User: How does an antibody hold a site made mostly of loops, where a small greasy patch sits among acidic side chains? My target is the bromodomain of human Bromodomain and WD repeat-containing protein 1.

Target: YVESNWKKQCKELVNLIFQCEDSEPFRQPVDLVEYPDYRDIIDTPMDFGTVRETLDAGNYDSPLEFCKDIRLIFSNAKAYTPNKRSKIYSMTLRLSALFEEKMKKI

Starting Fv: VH: QITLKESGPTLVKPTQTLTLTCTVSGFSLTDYNVHWIRQPPGKALEWLGVISKRDVKYYNAAFMSRLTITKDNSKNQVVLTMNNMDPVDTATYYCARQELSGMYLGYWGQGTLVTVSS VL: DIQMTQSPSSLSASVGDRVTITCKASQDISNDVAWYQQKPGKAPKLLIYDASKRFTGVPDRFSGSGYGTDFTFTISSLQPEDIATYFCQQYYDVSLTFGQGTKLEIK

Advisor: It has to cover the nonpolar patch while giving nearby charges polar partners. Numbering here is sequential along each chain; binder residues carry HC (heavy chain) or LC (light chain), and unprefixed ones are the target's. Initially, HC V50, HC M103 and LC V94 gather around V33, while HC K53 pairs with D31 and LC K53 with E53. No experiments stand behind these structures or outcomes; all are predictions.

User: HC R54, in CDR-H2, forms a salt bridge with E34, and HC M103, in CDR-H3, rests against L32 and V33. Assume HC R54N and HC M103Q are introduced. Is binding predicted to drop?

Advisor: No, it's predicted to rise, and this design becomes the incumbent, on which further swaps build. HC N54 hydrogen-bonds to E34, HC Q103 only grazes L32 and V33, and LC Y92 gains a backbone hydrogen bond with R39. Neither swap can be credited alone.

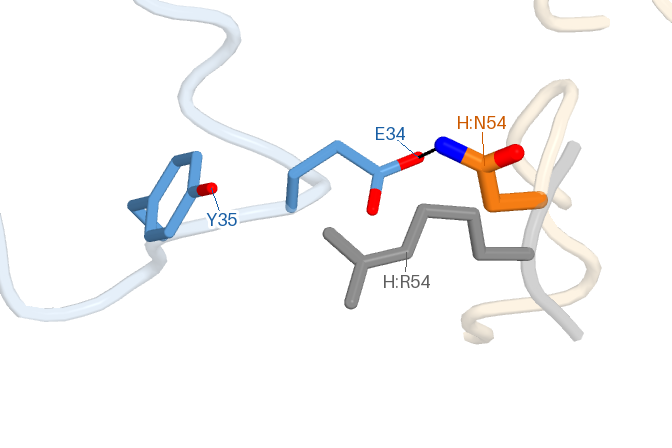
HC R54N beside E34 and Y35, with the old side chain gray, the new one orange and target residues blue. The close-ups each come from a single predicted structure, whose polar contacts are dashed; the text counts only contacts that most of the models share.

User: HC Y58 lies against P36, and LC V94, in CDR-L3, against L32 and V33. Would HC Y58I with LC V94Y mature affinity?

Advisor: No, predicted affinity erodes sharply, and the incumbent stays. No reliable binding arrangement emerges. Tyrosine may be too bulky beside V33, though the isoleucine could also contribute.

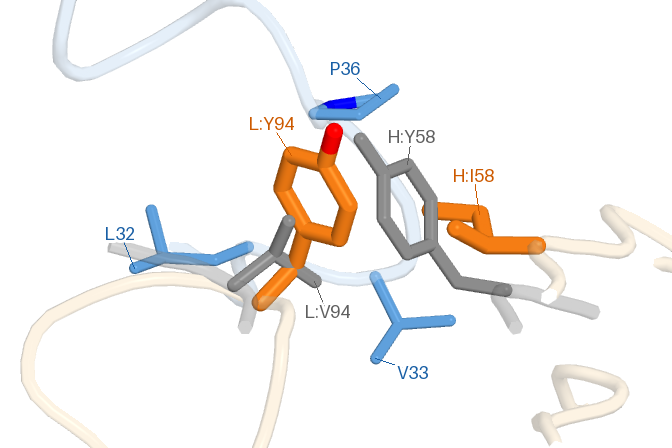
LC V94Y and HC Y58I with target L32, V33 and P36.

User: HC V56 touches V33, while HC L100 skims Q28 and P29. Is HC V56L with HC L100N a downgrade from the incumbent?

Advisor: Yes, a predicted downgrade, so both are dropped. HC L56 meets E34 instead of V33, and HC N100 remains peripheral. HC Q103 settles against L32, but HC K53 loses its salt bridge to D31. The longer leucine may nudge CDR-H2 out of position.

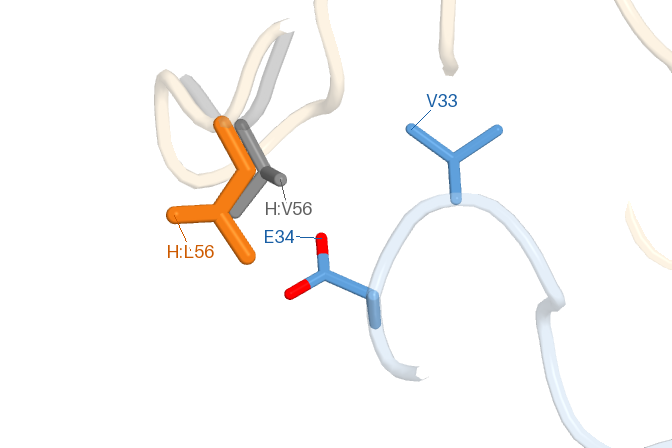
HC V56L with target V33 and E34.

User: HC Q103 grazes L32 and V33, and LC V94 sits against both. Would HC Q103W with LC V94W tighten or loosen the grip?

Advisor: Loosen it greatly, by prediction, so neither is kept. The modelled placement is too uncertain to interpret, but two tryptophans plausibly overfill the space around this small patch.

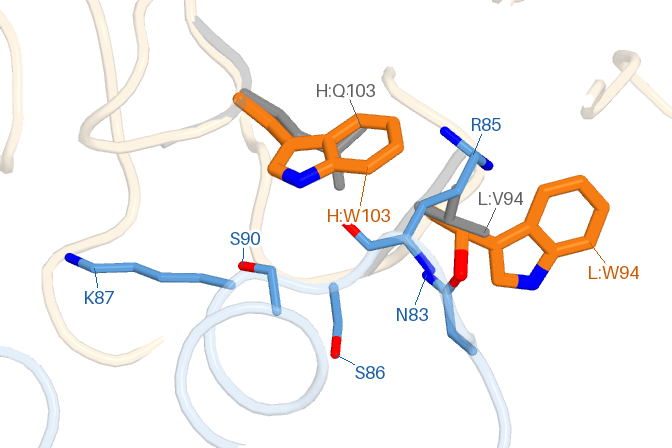
LC V94W and HC Q103W, with the old binder overlaid on the new pose, near target N83, R85 and K87.

User: HC N54 hydrogen-bonds to E34, and HC Y58 still touches P36. Given HC N54R and HC Y58Q, is binding predicted to drop?

Advisor: No, it's predicted to rise slightly, making this the incumbent. HC R54 regains the E34 salt bridge and adds hydrogen bonds with E34 and Y35, while HC K53 also pairs with E34. HC Q58 lies against V33 and hydrogen-bonds to its backbone. A flexible amide may suit that loop edge better than a rigid ring.

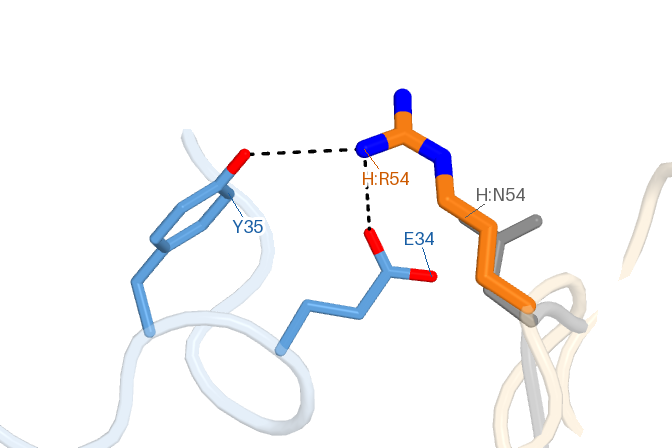
HC N54R with target E34 and Y35.

User: HC R54 now engages E34 and Y35, whereas HC D55 and CDR-L1's LC S30 make no lasting contact. Would HC R54N, HC D55G and LC S30K count as affinity-maturing?

Advisor: Yes, predicted affinity matures slightly, and all three enter the incumbent. LC K30 forms a salt bridge with D43. HC N54 hydrogen-bonds to E34, HC G55 stays off the target, and HC K53 releases E34. The new charge pair may outweigh those lost, although glycine could also help the CDR-H2 turn.

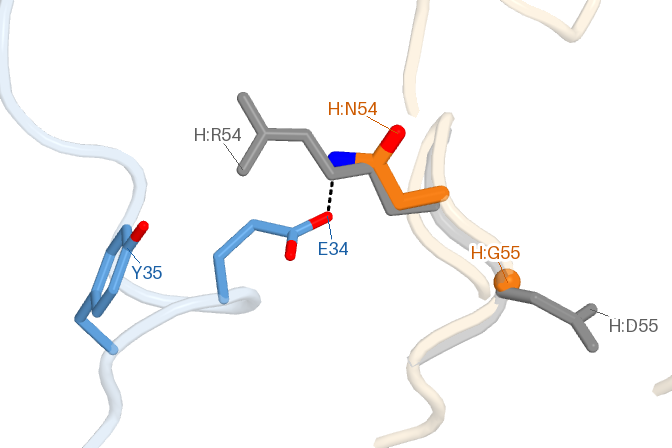
HC R54N and HC D55G with target E34 and Y35.

User: LC K30 pairs with D43, and LC Y92 both leans on and hydrogen-bonds to R39. Should LC K30H with LC Y92E be considered a downgrade?

Advisor: Yes, a large predicted downgrade, with no dependable pose, so the incumbent holds. Glutamate might seem a natural partner for arginine, but it lacks tyrosine's broad face, and mostly neutral histidine is a poor substitute for lysine's charge. Either loss could matter.

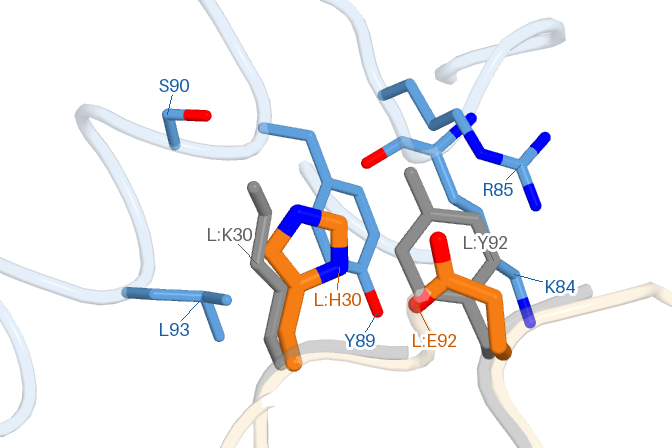
LC K30H and LC Y92E, with the old binder overlaid on the new pose, near target K84, R85 and Y89.

User: HC Q58 holds the V33 backbone and touches V33 and P36; LC K30 holds D43. Would HC Q58R with LC K30S tighten or loosen the grip?

Advisor: Loosen it, the prediction says, so neither stays. HC R58 preserves glutamine's contacts, but LC S30 leaves D43 unpaired. HC K53 also loses D31, and LC V94 slides from V33 to P36. The missing salt bridges and shifted packing may share the blame.

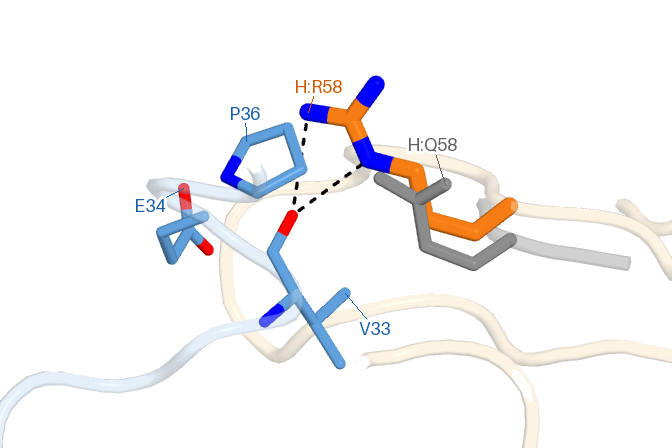
HC Q58R with target V33, E34 and P36.

User: The incumbent has HC N54 on E34, HC Q58 on V33 and P36, and LC K30 on D43. Assume HC N54R, HC Q58Y and LC K30S go in. Is binding predicted to drop?

Advisor: Yes, it's predicted to drop steeply, and the design is set aside. HC R54 and HC K53 both form salt bridges with E34, but HC Y58 touches only P36, and the D43 pairing disappears. Extra charge pairing at E34 apparently cannot make up for the other changes.

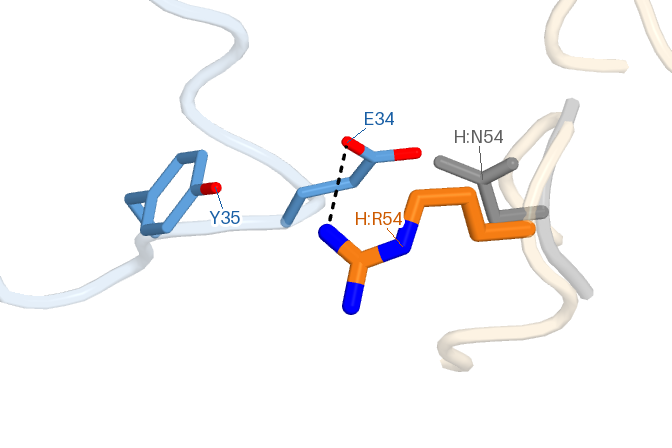
HC N54R beside target E34 and Y35.

User: HC N54 hydrogen-bonds to E34, and LC V94 touches V33. Would HC N54K with LC V94I mature affinity?

Advisor: No, predicted affinity stays about flat, and the incumbent remains. HC K54 and HC K53 pair with E34, while HC V56 loses touch with it. LC I94 reaches both V33 and P36. One extra carbon seems tolerable there, and more salt bridges to E34 bring no evident gain.

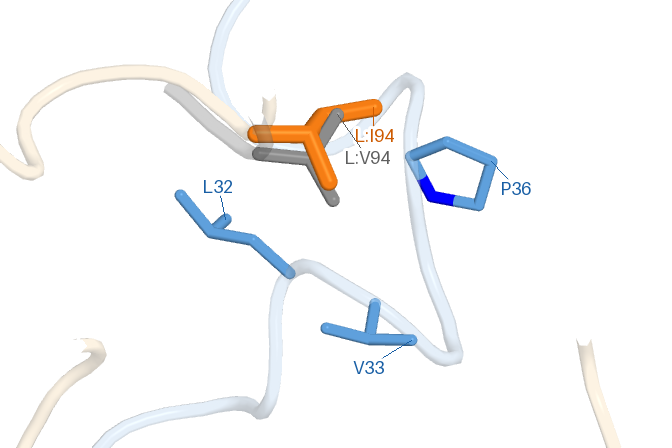
LC V94I with target L32, V33 and P36.

User: HC N54 contacts E34, HC G55 has no steady partner, and HC Q58 contacts V33 and P36. Is combining HC N54R, HC G55D and HC Q58R a downgrade?

Advisor: Yes, a predicted downgrade, so it isn't kept. E34 gains salt bridges, and HC R58 retains the backbone hydrogen bond. However, HC R58 and LC V94 no longer nestle against V33, and LC K53 loses E53. Since LC K30 is still present, poorer coverage of V33 is one plausible cause.

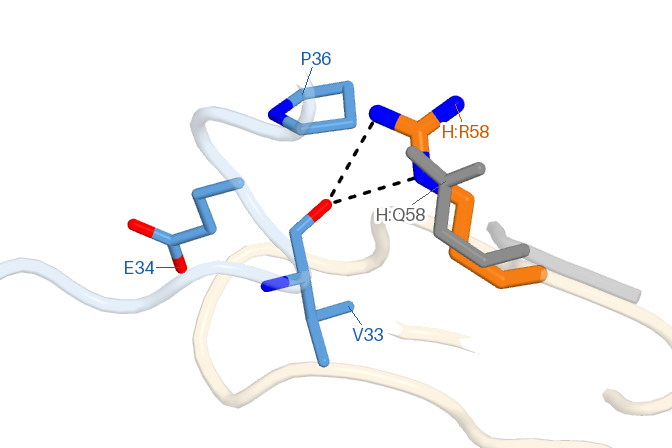
HC Q58R beside target V33, E34 and P36.

User: Starting again from HC N54 on E34, HC Q58 on V33 and P36, and LC K30 on D43, would HC N54R, HC Q58R and LC K30S tighten or loosen the grip?

Advisor: It's expected to loosen, leaving the incumbent in place. HC R54 engages E34 and Y35, and HC R58 keeps glutamine's contacts, but D43 goes unpaired and LC V94 again trades V33 for P36. This design differs only at HC 58 from the HC Q58Y design, which falls further. Arginine thus seems preferable to tyrosine there, perhaps because it reaches V33.

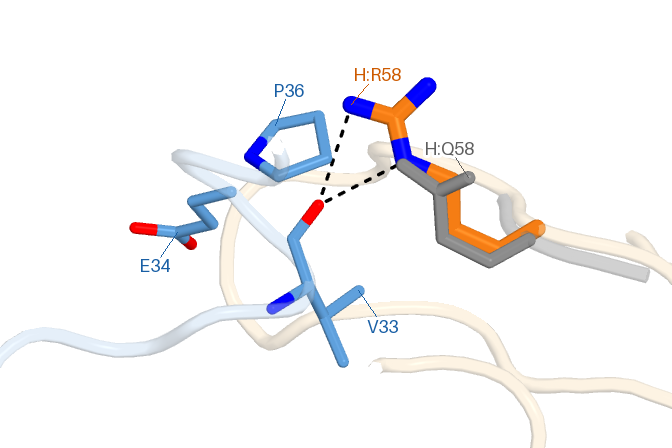
HC Q58R near target V33, E34 and P36.

User: HC Q58 bonds to the V33 backbone, and LC D93 only brushes L32. With HC Q58M and LC D93V, is binding predicted to drop?

Advisor: No, it's predicted to stay roughly level, and the incumbent is retained. HC M58 makes only glancing contact with V33 and P36, LC V93 still brushes L32, and HC V56 leaves E34. The backbone hydrogen bond therefore looks dispensable, unless the valine compensates in a way the contacts don't show.

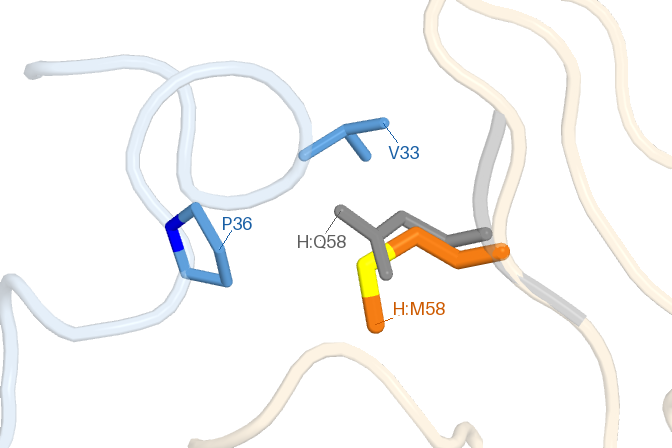
HC Q58M with target V33 and P36.

User: LC K30 pairs with D43, and LC Y92 holds R39. Would LC K30Y with LC Y92D be affinity-maturing?

Advisor: No, computed affinity erodes severely, and both are discarded. There is no trustworthy pose to inspect. Again an acid replaces the tyrosine just as the lysine is removed, so this light-chain pair seems important, though their shares can't be separated.

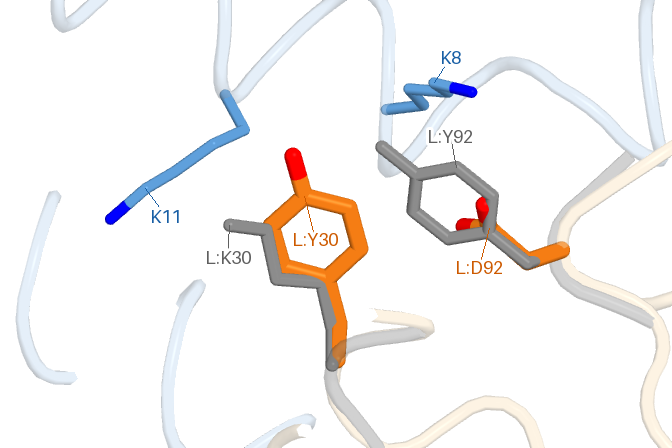
LC Y92D and LC K30Y, with the old binder overlaid on the new pose, near target K8 and K11.

User: HC V50 sits against V33, HC K53 pairs with D31, and LC D93 skims L32. Is the design with HC V50I, HC K53N and LC D93V a downgrade?

Advisor: Yes, a major predicted downgrade without a convincing docking arrangement, so the incumbent stands. LC D93V also appears in a level design, which points suspicion at the heavy chain: lost charge opposite D31, crowding at V33, or both.

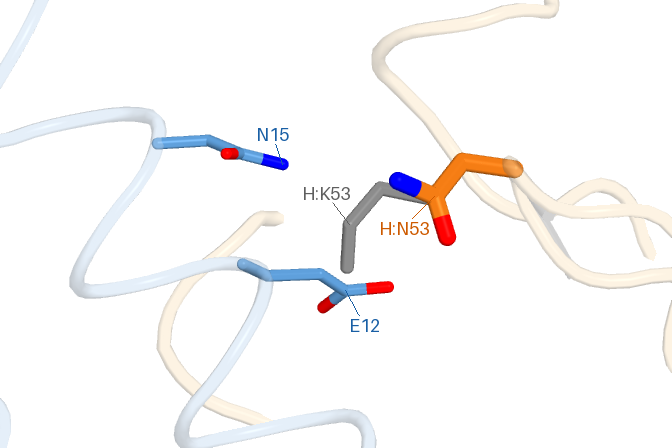
HC K53N, with the old binder overlaid on the new pose, near target E12 and N15.

User: HC S52 fits against V33 and hydrogen-bonds to E34. LC D32 forms a salt bridge with R39, which LC Y92 also holds. Would HC S52Y, LC D32Q and LC Y92D tighten or loosen the grip?

Advisor: Loosen it drastically, according to the prediction, so none carries forward. The binder finds no credible placement. Tyrosine may not fit serine's niche, and R39 loses both established partners at once.

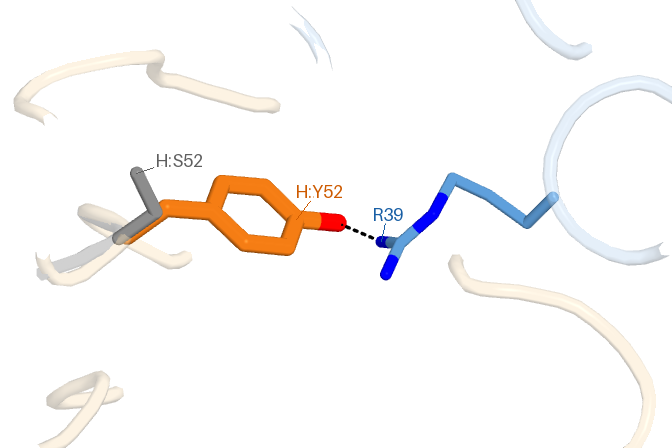
HC S52Y, with the old binder overlaid on the new pose, near target R39.

User: Which design comes out best overall?

Advisor: The incumbent carrying HC R54N, HC D55G, HC Y58Q, HC M103Q and LC S30K. It is predicted to bind far better than the start, with moderate confidence in its modelled interface.

Final Fv: VH: QITLKESGPTLVKPTQTLTLTCTVSGFSLTDYNVHWIRQPPGKALEWLGVISKNGVKQYNAAFMSRLTITKDNSKNQVVLTMNNMDPVDTATYYCARQELSGQYLGYWGQGTLVTVSS VL: DIQMTQSPSSLSASVGDRVTITCKASQDIKNDVAWYQQKPGKAPKLLIYDASKRFTGVPDRFSGSGYGTDFTFTISSLQPEDIATYFCQQYYDVSLTFGQGTKLEIK

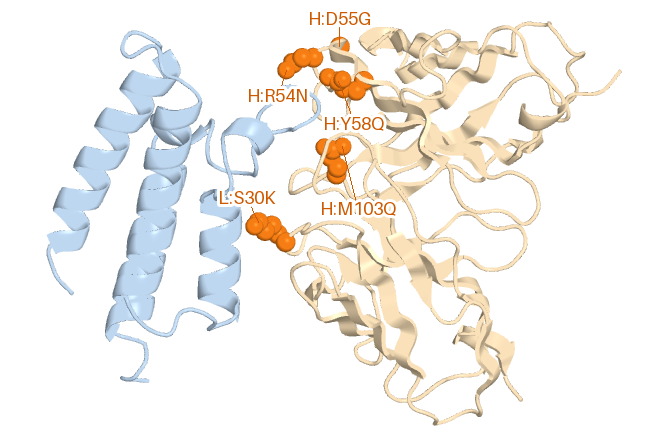
The final complex, with the target pale blue, the binder pale orange and side chains that differ from the start as orange spheres.

User: What does this target want from a binder?

Advisor: The predictions favor compact side chains around V33: valine at HC 50, serine at HC 52, and valine or isoleucine at LC 94. At HC 58 they favor a flexible, neutral residue such as glutamine or methionine. HC 54 needs a polar partner for E34, but apparently no charge.

Around that core, they favor well-spread charge pairs: HC K53 with D31, LC K30 with D43, LC K53 with E53, and LC D32 with R39, supported by LC Y92. They disfavor designs with aromatics at HC 52 or LC 94, acids at LC 92, or arginine at HC 58, though each of those warnings rests on swaps made in combination.